Designing a minibinder against a DinB family protein

The target, a DinB family protein from a Chloroflexota bacterium: MSSRTELLQRLDAVEERLATRASLRVTPGVLTGADPSTGEQWDAGQVWAHLAEFIPYWIEQARLVAAAGVDEPVEFGRTRTDPGRVGAIERDRHQPLTVLWSETHADIEWLRRLLESVDEGSFAARGLHPTLGIMSLERIVDEFLVGHLEEHADQLDELAGDSGTGPR

The starting binder, 74 residues long: RPTARELIEALRRAKGRPEEELAIVDRLIRETDLRSEEVRAVVVELSSSKVRRAFRKRLGEGGEPELAAELSPG

The two are predicted to dock like this:
Amino acid sequence: MSSRTELLQRLDAVEERLATRASLRVTPGVLTGADPSTGEQWDAGQVWAHLAEFIPYWIEQARLVAAAGVDEPVEFGRTRTDPGRVGAIERDRHQPLTVLWSETHADIEWLRRLLESVDEGSFAARGLHPTLGIMSLERIVDEFLVGHLEEHADQLDELAGDSGTGPR
Amino acid sequence: RPTARELIEALRRAKGRPEEELAIVDRLIRETDLRSEEVRAVVVELSSSKVRRAFRKRLGEGGEPELAAELSPG
């Protein structure tokens, strides 16, 4: 089974998880548990604002890396302190959920089209991330897009009171 | 007691088996004194974002939050 097929299957599954969360109420004022590495605690608005912001950012970064081919790694990406990231979360955290989900849903569809269109060989293209080093396009999509969506779907489960056992 | 290098080599052999990878990650955190270079080497060997995120969380919980924060995605 190809990397494309596995990534598309995971994307479909996480899209369904996010659609379910977008249709359900979250108790106001509930925060995630503190991230053990950063100490961050977010409410649902912050999670949704982040989802709406990061998907288009990382799609464009993935496109940049895919266009560079497999020879020389191209510099890409950002870290969690990026002003655009931080600013968007605080600016948009109070936007209506319907607006943030509509943006997220459209961007997931954009990601699906990107994954369907990328040549299979391009998944070996390489980017140079500022703190994670050299990464293949496959790993970039896994780390910053599909896996990133799954991580925040887990956060939304937690905020809804559905978090249970982590990975076993 | 194995060194960090020996455990990182074991990760290479465990590639694609998440439960085995996480067990080795736990040993790395518990039994060795990881530095930034070794943390990056571990990240390179882990097979999936799920395992890499679990490593980051376990590393932060194990008293190395600054090293774990270096691994956070944007």

All structures and binding outcomes here are computed, and none is measured.

The site combines target helices carrying Arg139 and the acidic Asp142, Glu143 and Glu151 with loops around Pro36, Arg78 and Thr131. The binder's third helix meets Arg139, its fourth faces the acidic patch, and its fifth helix and tail reach the loops. Each trial changes the template, meaning the best design so far.

Problem: Trial 1 changes binder alanine 69 to glutamate. True or false: the binder no longer binds as well as the template.

Solution: True, it is predicted to bind less well. Ala69, in the fifth helix, rests against target Ser37. The variant, with its longer, charged side chain, cannot be placed reliably on the target, so its contacts offer no explanation. The template stays.

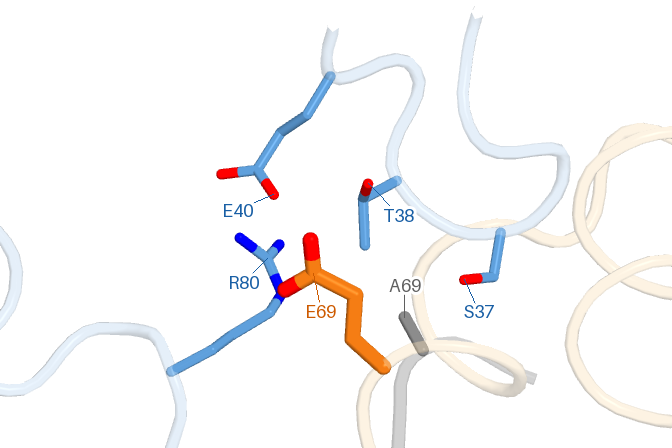
Alanine 69 to glutamate, overlaid on the template's pose near target Ser37 and Arg80, with the old side chain gray, the new one orange and target residues blue. Each close-up shows one of several predicted models, with close polar atoms joined by dashes; the discussion ignores those that don't recur across predictions.

Problem: Would changing binder arginine 53 to glutamine and glutamate 70 to asparagine make a stronger or a weaker candidate?

Solution: Weaker, the prediction suggests, and both changes are dropped. Arg53, in the fourth helix, lies against target Glu151, while the backbone of Glu70 hydrogen-bonds to target Thr131. The variant has no dependable pose. Losing a positive charge beside the acidic patch may hurt, but neither change is tested alone.

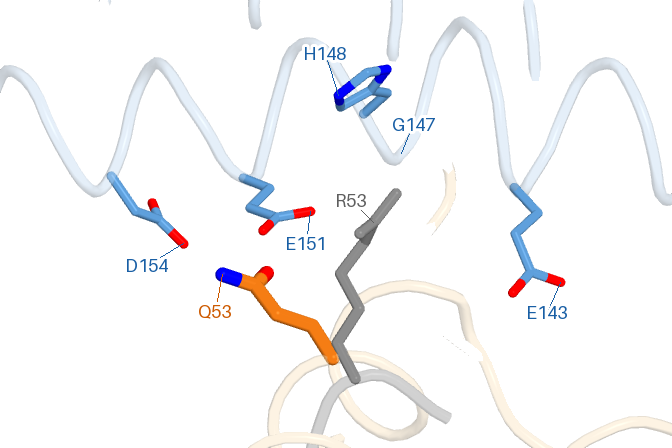
Arginine 53 to glutamine, with target Glu143, Glu151 and Asp154.

Problem: What is the verdict on changing binder serine 48 to proline and arginine 53 to glutamate?

Solution: Detrimental to predicted binding, so the template stands. Ser48 sits in a loop and only grazes target Asp142. Proline could restrict that loop, and glutamate at 53 could repel target Glu151, but the variant's placement is too uncertain to confirm either idea.

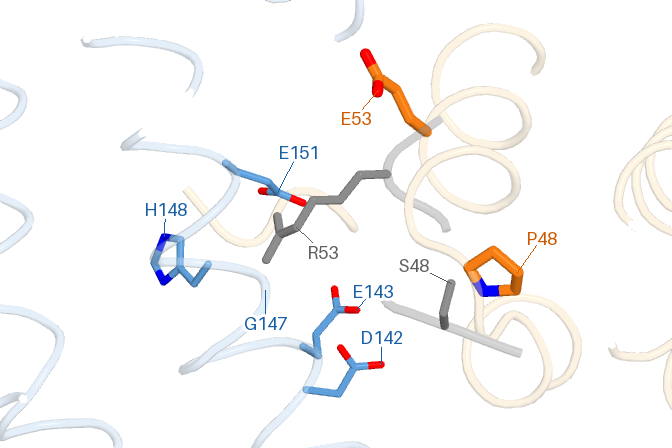
Serine 48 to proline and arginine 53 to glutamate, with target Asp142 and Glu151.

Problem: How does changing binder arginine 56 to asparagine and leucine 71 to methionine look for binding?

Solution: Poor; modelled binding deteriorates, and neither change is kept. Arg56, in the fourth helix, forms salt bridges with target Asp35 and Glu151, whereas Leu71 just brushes target Leu132. No clear pose emerges. Short, neutral asparagine cannot make those bridges, a plausible cost, though methionine may contribute.

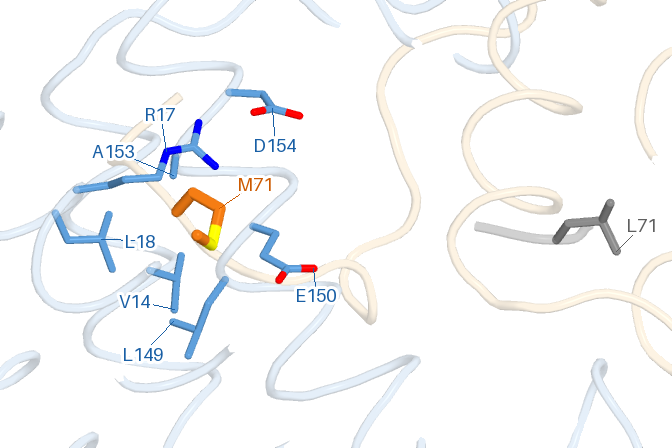
Leucine 71 to methionine, overlaid on the template's pose, with target Arg17, Leu149 and Glu150.

Problem: Is binding lower or higher after changing binder valine 43 to alanine and lysine 57 to arginine?

Solution: Neither; it is predicted to be essentially the same, and the template is retained. Position 43, in the third helix, loses its backbone hydrogen bond to target Arg139, while Arg57 settles against target Pro36, which lysine hardly reaches. Binder Arg56 also loses its bridge to target Asp35, and binder Glu61 its contact with Pro36. The gain may offset the losses.

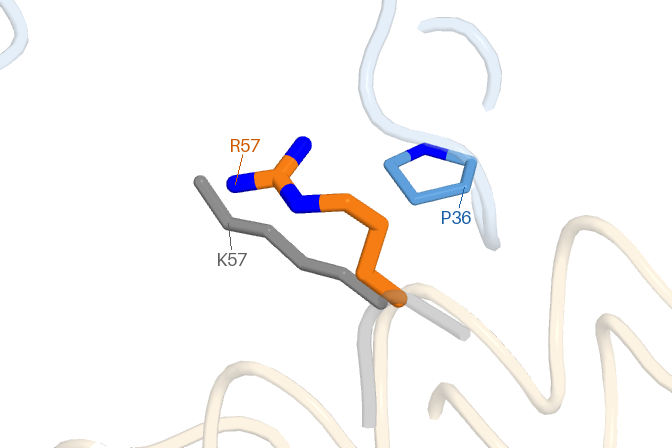
Lysine 57 to arginine, with target Pro36.

Problem: Following a change of binder glycine 74 to isoleucine, how does the binder compare with the template?

Solution: It is expected to bind worse, and the change is set aside. Gly74 ends the chain, its backbone hydrogen-bonding to target Trp58 and Arg78. Isoleucine adds a branched, nonpolar side chain there, but without a trustworthy pose the cause of the decline is unclear.

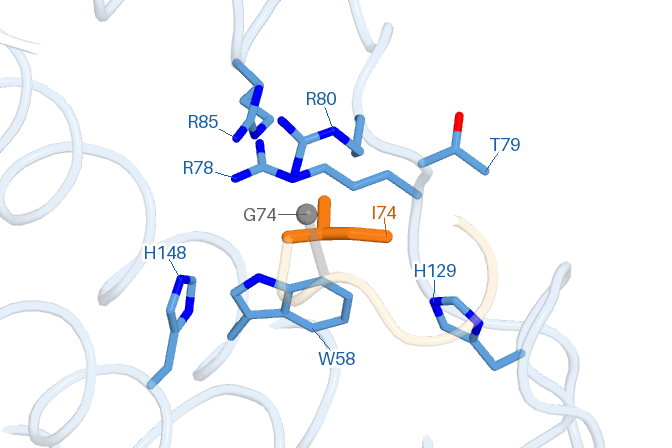
Glycine 74 to isoleucine, with target Trp58, Arg78 and Arg85.

Problem: True or false: with binder valine 44 changed to leucine and arginine 53 to lysine, binding falls below the template's.

Solution: True, according to the prediction, so both are discarded. In the template, the backbone of Val44 bonds to target Arg139 and Arg53 meets target Glu151; the variant's contacts are unresolved. Lysine keeps the positive charge, so arginine's broad tip may matter, or the larger leucine may fit poorly.

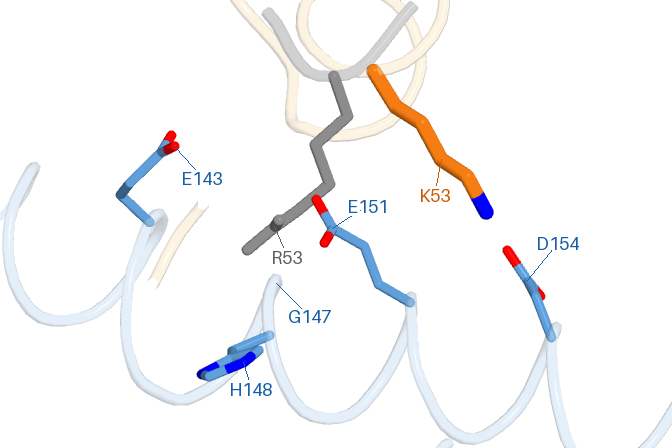
Arginine 53 to lysine, with target Glu143, Glu151 and Asp154.

Problem: Would changing binder glycine 60 to methionine give a stronger or a weaker candidate?

Solution: Weaker, as modelled, and the template remains. Gly60, in the fourth helix, makes only glancing contact with target Pro36. A long side chain might crowd that loop, although the variant gives no reliable arrangement in which to check this.

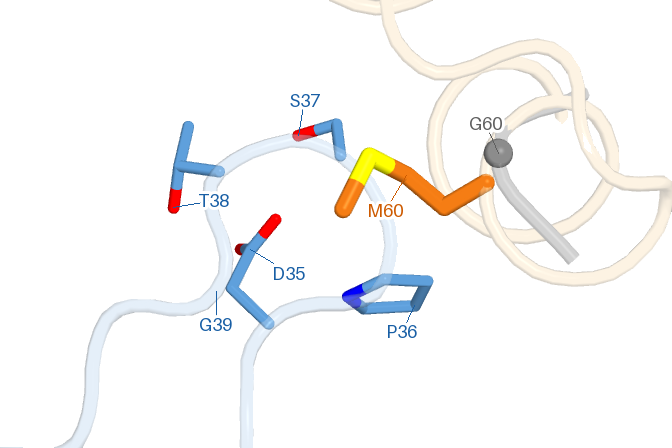
Glycine 60 to methionine, overlaid on the template's pose near target Asp35, Pro36 and Ser37.

Problem: What is the verdict on changing binder serine 49 to leucine and glutamate 70 to isoleucine?

Solution: Detrimental, by prediction, and neither is carried forward. Ser49, in the fourth helix, hydrogen-bonds to both the side chain and backbone of target Asp142 and nestles against Glu143. Leucine adds bulk and removes the hydroxyl, which may spoil that fit. The pose is uncertain, however, and the change at 70, beside target Thr131, could share the blame.

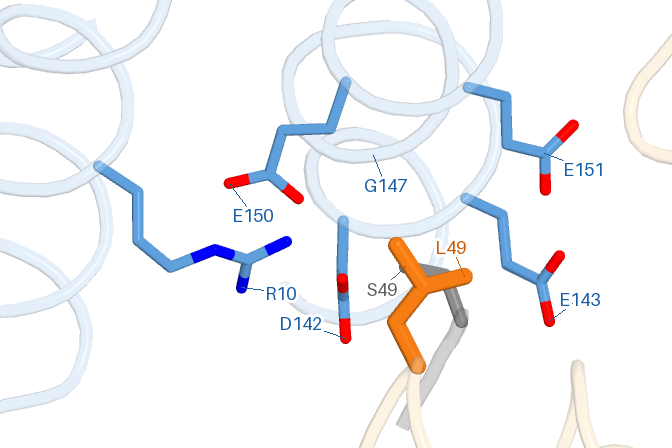
Serine 49 to leucine, with target Arg10, Asp142 and Glu143.

Problem: How does changing binder proline 65 to serine and proline 73 to alanine look?

Solution: Unfavorable; computed binding declines, and the prolines stay. Pro65 leans on target Ser37, and Pro73, in the tail, on target Phe144. The variant finds no convincing placement. Removing either ring could cost both contact surface and backbone rigidity.

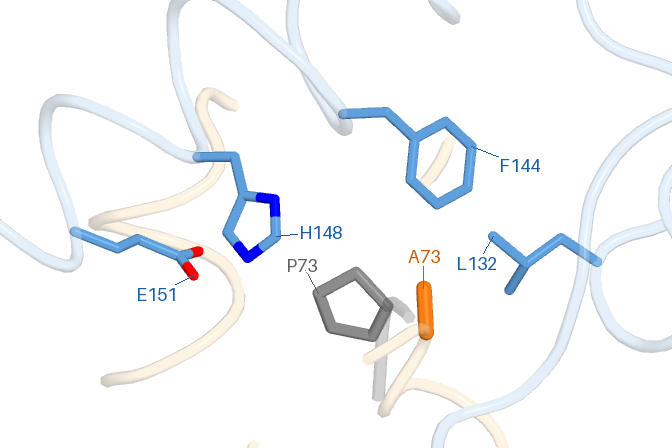
Proline 73 to alanine, with target Phe144 and His148.

Problem: Is binding lower or higher after changing binder glutamate 19 to valine and alanine 69 to isoleucine?

Solution: Predicted binding is lower, leaving the template as it is. Glu19, in the second helix, has no consistent target partner, while Ala69 touches target Ser37. Both replacements are branched and nonpolar, and with the new contacts unresolved, neither can be singled out.

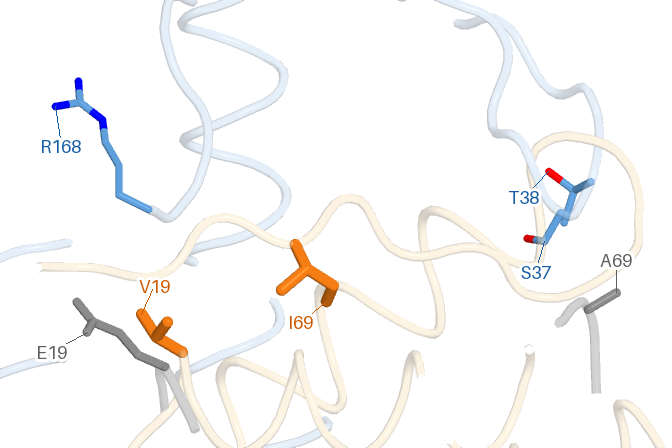
Glutamate 19 to valine and alanine 69 to isoleucine, overlaid on the template's pose, with target Ser37, Thr38 and Arg168.

Problem: Following changes of binder alanine 69 to glutamate and glutamate 70 to leucine, how does the binder compare with the template?

Solution: It is predicted to bind far better and becomes the template. Where alanine merely touches target Ser37, Glu69 hydrogen-bonds to it and forms a salt bridge with target Arg80. Leu70 keeps the backbone bond to target Thr131. Binder Arg56 and Ala68 gain contact with target Pro36, binder Arg52 shifts its packing from the like-charged target Arg139 to Glu143, and binder Val44 loses its bond to Arg139.

Glu69 alone fares worse in trial 1, so the change at 70 matters here, perhaps because it removes a neighboring negative charge. Leu70 alone is untested.

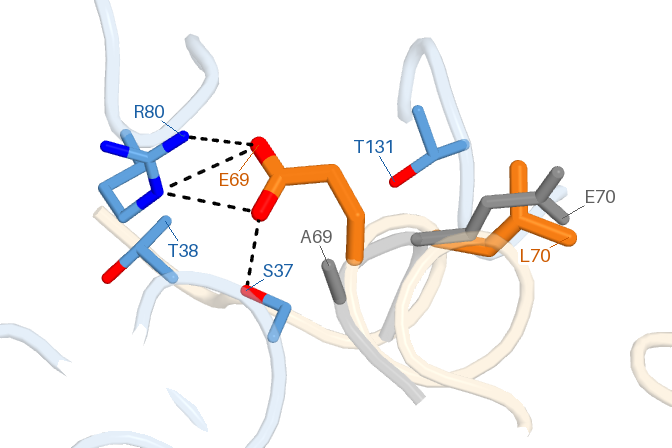
Alanine 69 to glutamate and glutamate 70 to leucine, with target Ser37, Arg80 and Thr131.

Problem: True or false: changing binder glutamate 69 to tyrosine and leucine 71 to valine leaves binding below the template's.

Solution: True, and the predicted drop is large, so neither is adopted. The variant cannot be positioned with confidence. Uncharged tyrosine cannot replace the salt bridge from Glu69 to target Arg80, a likely loss. Valine, replacing a leucine that skims target Leu132, also suits helices less well.

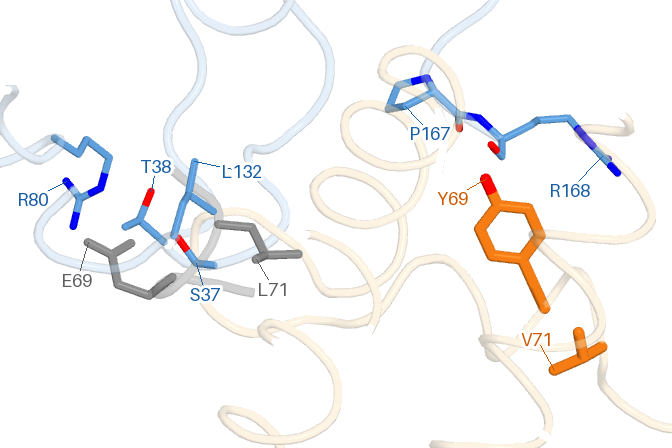
Glutamate 69 to tyrosine and leucine 71 to valine, overlaid on the template's pose near target Ser37, Arg80 and Leu132.

Problem: Would changing binder valine 43 to serine make a stronger or a weaker candidate?

Solution: Stronger, it seems from the prediction, and Ser43 joins the template. Valine bonds to target Arg139 through its backbone, while serine offers a side-chain hydrogen bond. That hydroxyl may be the advantage, since alanine brings no gain in trial 5, albeit alongside another change. Binder Arg52 gains a salt bridge to target Asp142 but nears Arg139 again. Binder Arg40 trades a bond to target Thr131 for contact with Leu132, and binder Ser72 stops packing against target Arg80.

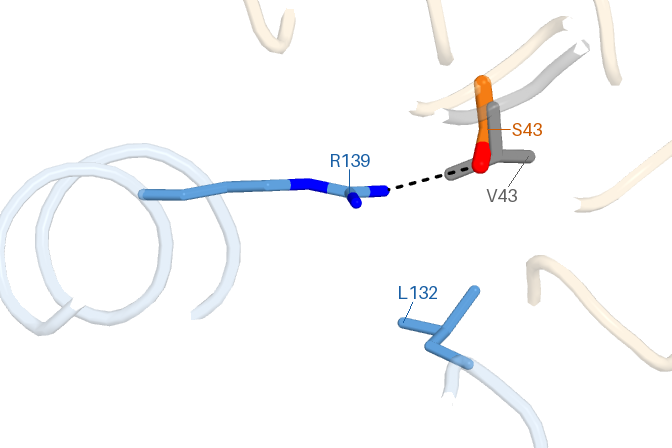
Valine 43 to serine, with target Leu132 and Arg139.

Problem: What is the verdict on changing binder arginine 52 to serine and glycine 74 to isoleucine?

Solution: Beneficial for predicted binding, and both enter the template. Arg52, in the fourth helix, bridges to target Asp142 and Glu143 but presses against the positive Arg139. Ser52 instead hydrogen-bonds to Glu143, probably easing repulsion. Ile74 keeps the backbone bond to target Arg78, adds one to Arg85, and lies against both, as well as Thr79 and Arg80. Binder Ser49 gains a bond to target Arg10, and binder Arg56 bridges to target Glu151 while approaching the like-charged Arg80.

Ile74 alone fares worse in trial 6, so its fit may depend on Ser52 or the changes kept earlier.

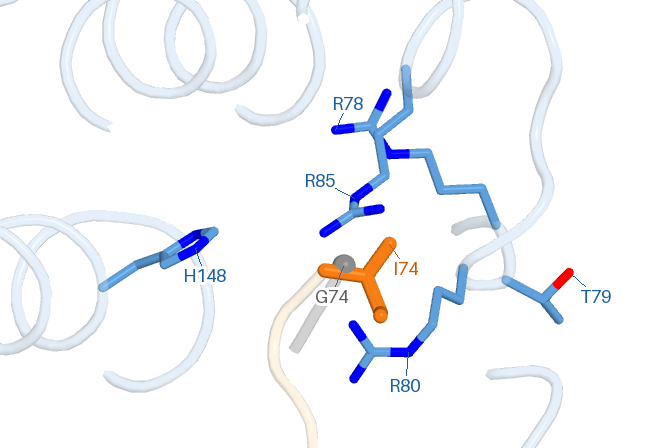
Glycine 74 to isoleucine, with target Arg78, Thr79, Arg80 and Arg85.

Problem: How does changing binder alanine 68 to leucine and proline 73 to alanine look for binding?

Solution: Very poor; modelled binding deteriorates sharply, and both are rejected. Ala68 fits against target Pro36 and Ser37, and Pro73 against the rings of target Phe144 and His148. The variant has no settled pose. Leucine may crowd the loop, or alanine may cover the rings too little. Both trials that replace Pro73 fare worse, but neither isolates it.

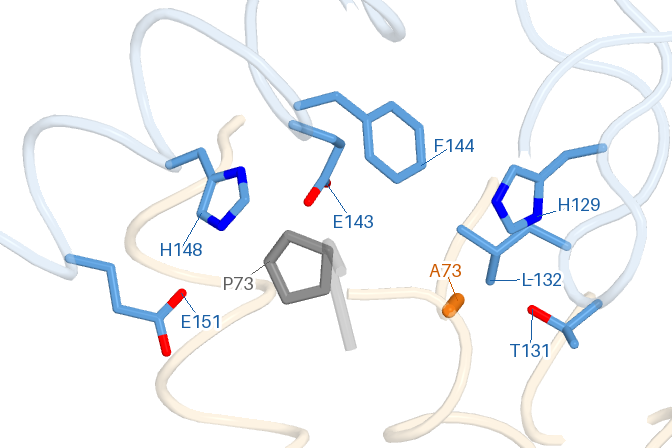
Proline 73 to alanine, overlaid on the template's pose near target Phe144 and His148.

The best design overall comes from trial 15: RPTARELIEALRRAKGRPEEELAIVDRLIRETDLRSEEVRAVSVELSSSKVSRAFRKRLGEGGEPELAELLSPI

It carries Ser43, Ser52, Glu69, Leu70 and Ile74, has a confidently modelled interface, and is predicted to bind far better than the starting binder.

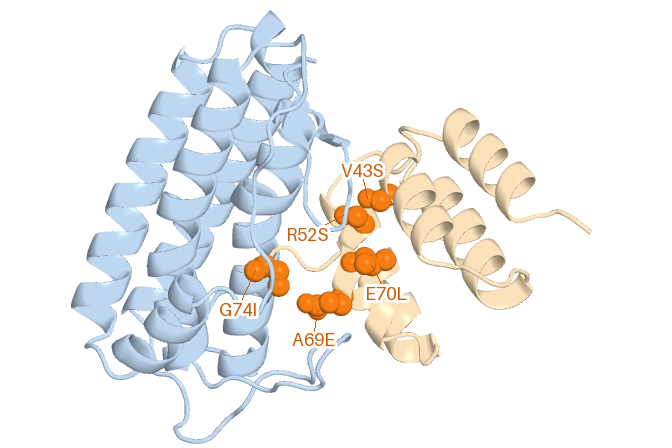
The whole final complex, with the target pale blue, the binder pale orange and side chains that differ from the start as orange spheres.

Against this target's helices, the predictions favor small hydrogen-bonding side chains: binder Ser43 for target Arg139, Ser49 for Asp142 and Arg10, and Ser52 for Glu143. They favor arginines at binder positions 53 and 56, which between them reach target Asp35, Glu151 and Asp154. Along the loops, they favor compact binder Pro65 and Ala68 near target Ser37, and an acidic Glu69 for target Arg80, paired with nonpolar Leu70. In the tail, they favor Pro73 against target Phe144 and His148 and, given the other kept changes, Ile74 against target Arg78 and Arg85.

The predictions disfavor methionine at binder position 60, and Glu69 or Ile74 added alone to the starting design. Less certainly, since these come in pairs, they disfavor bulky replacements at 49, 68 and 69, and giving up Arg53, Arg56, Pro65 or Pro73.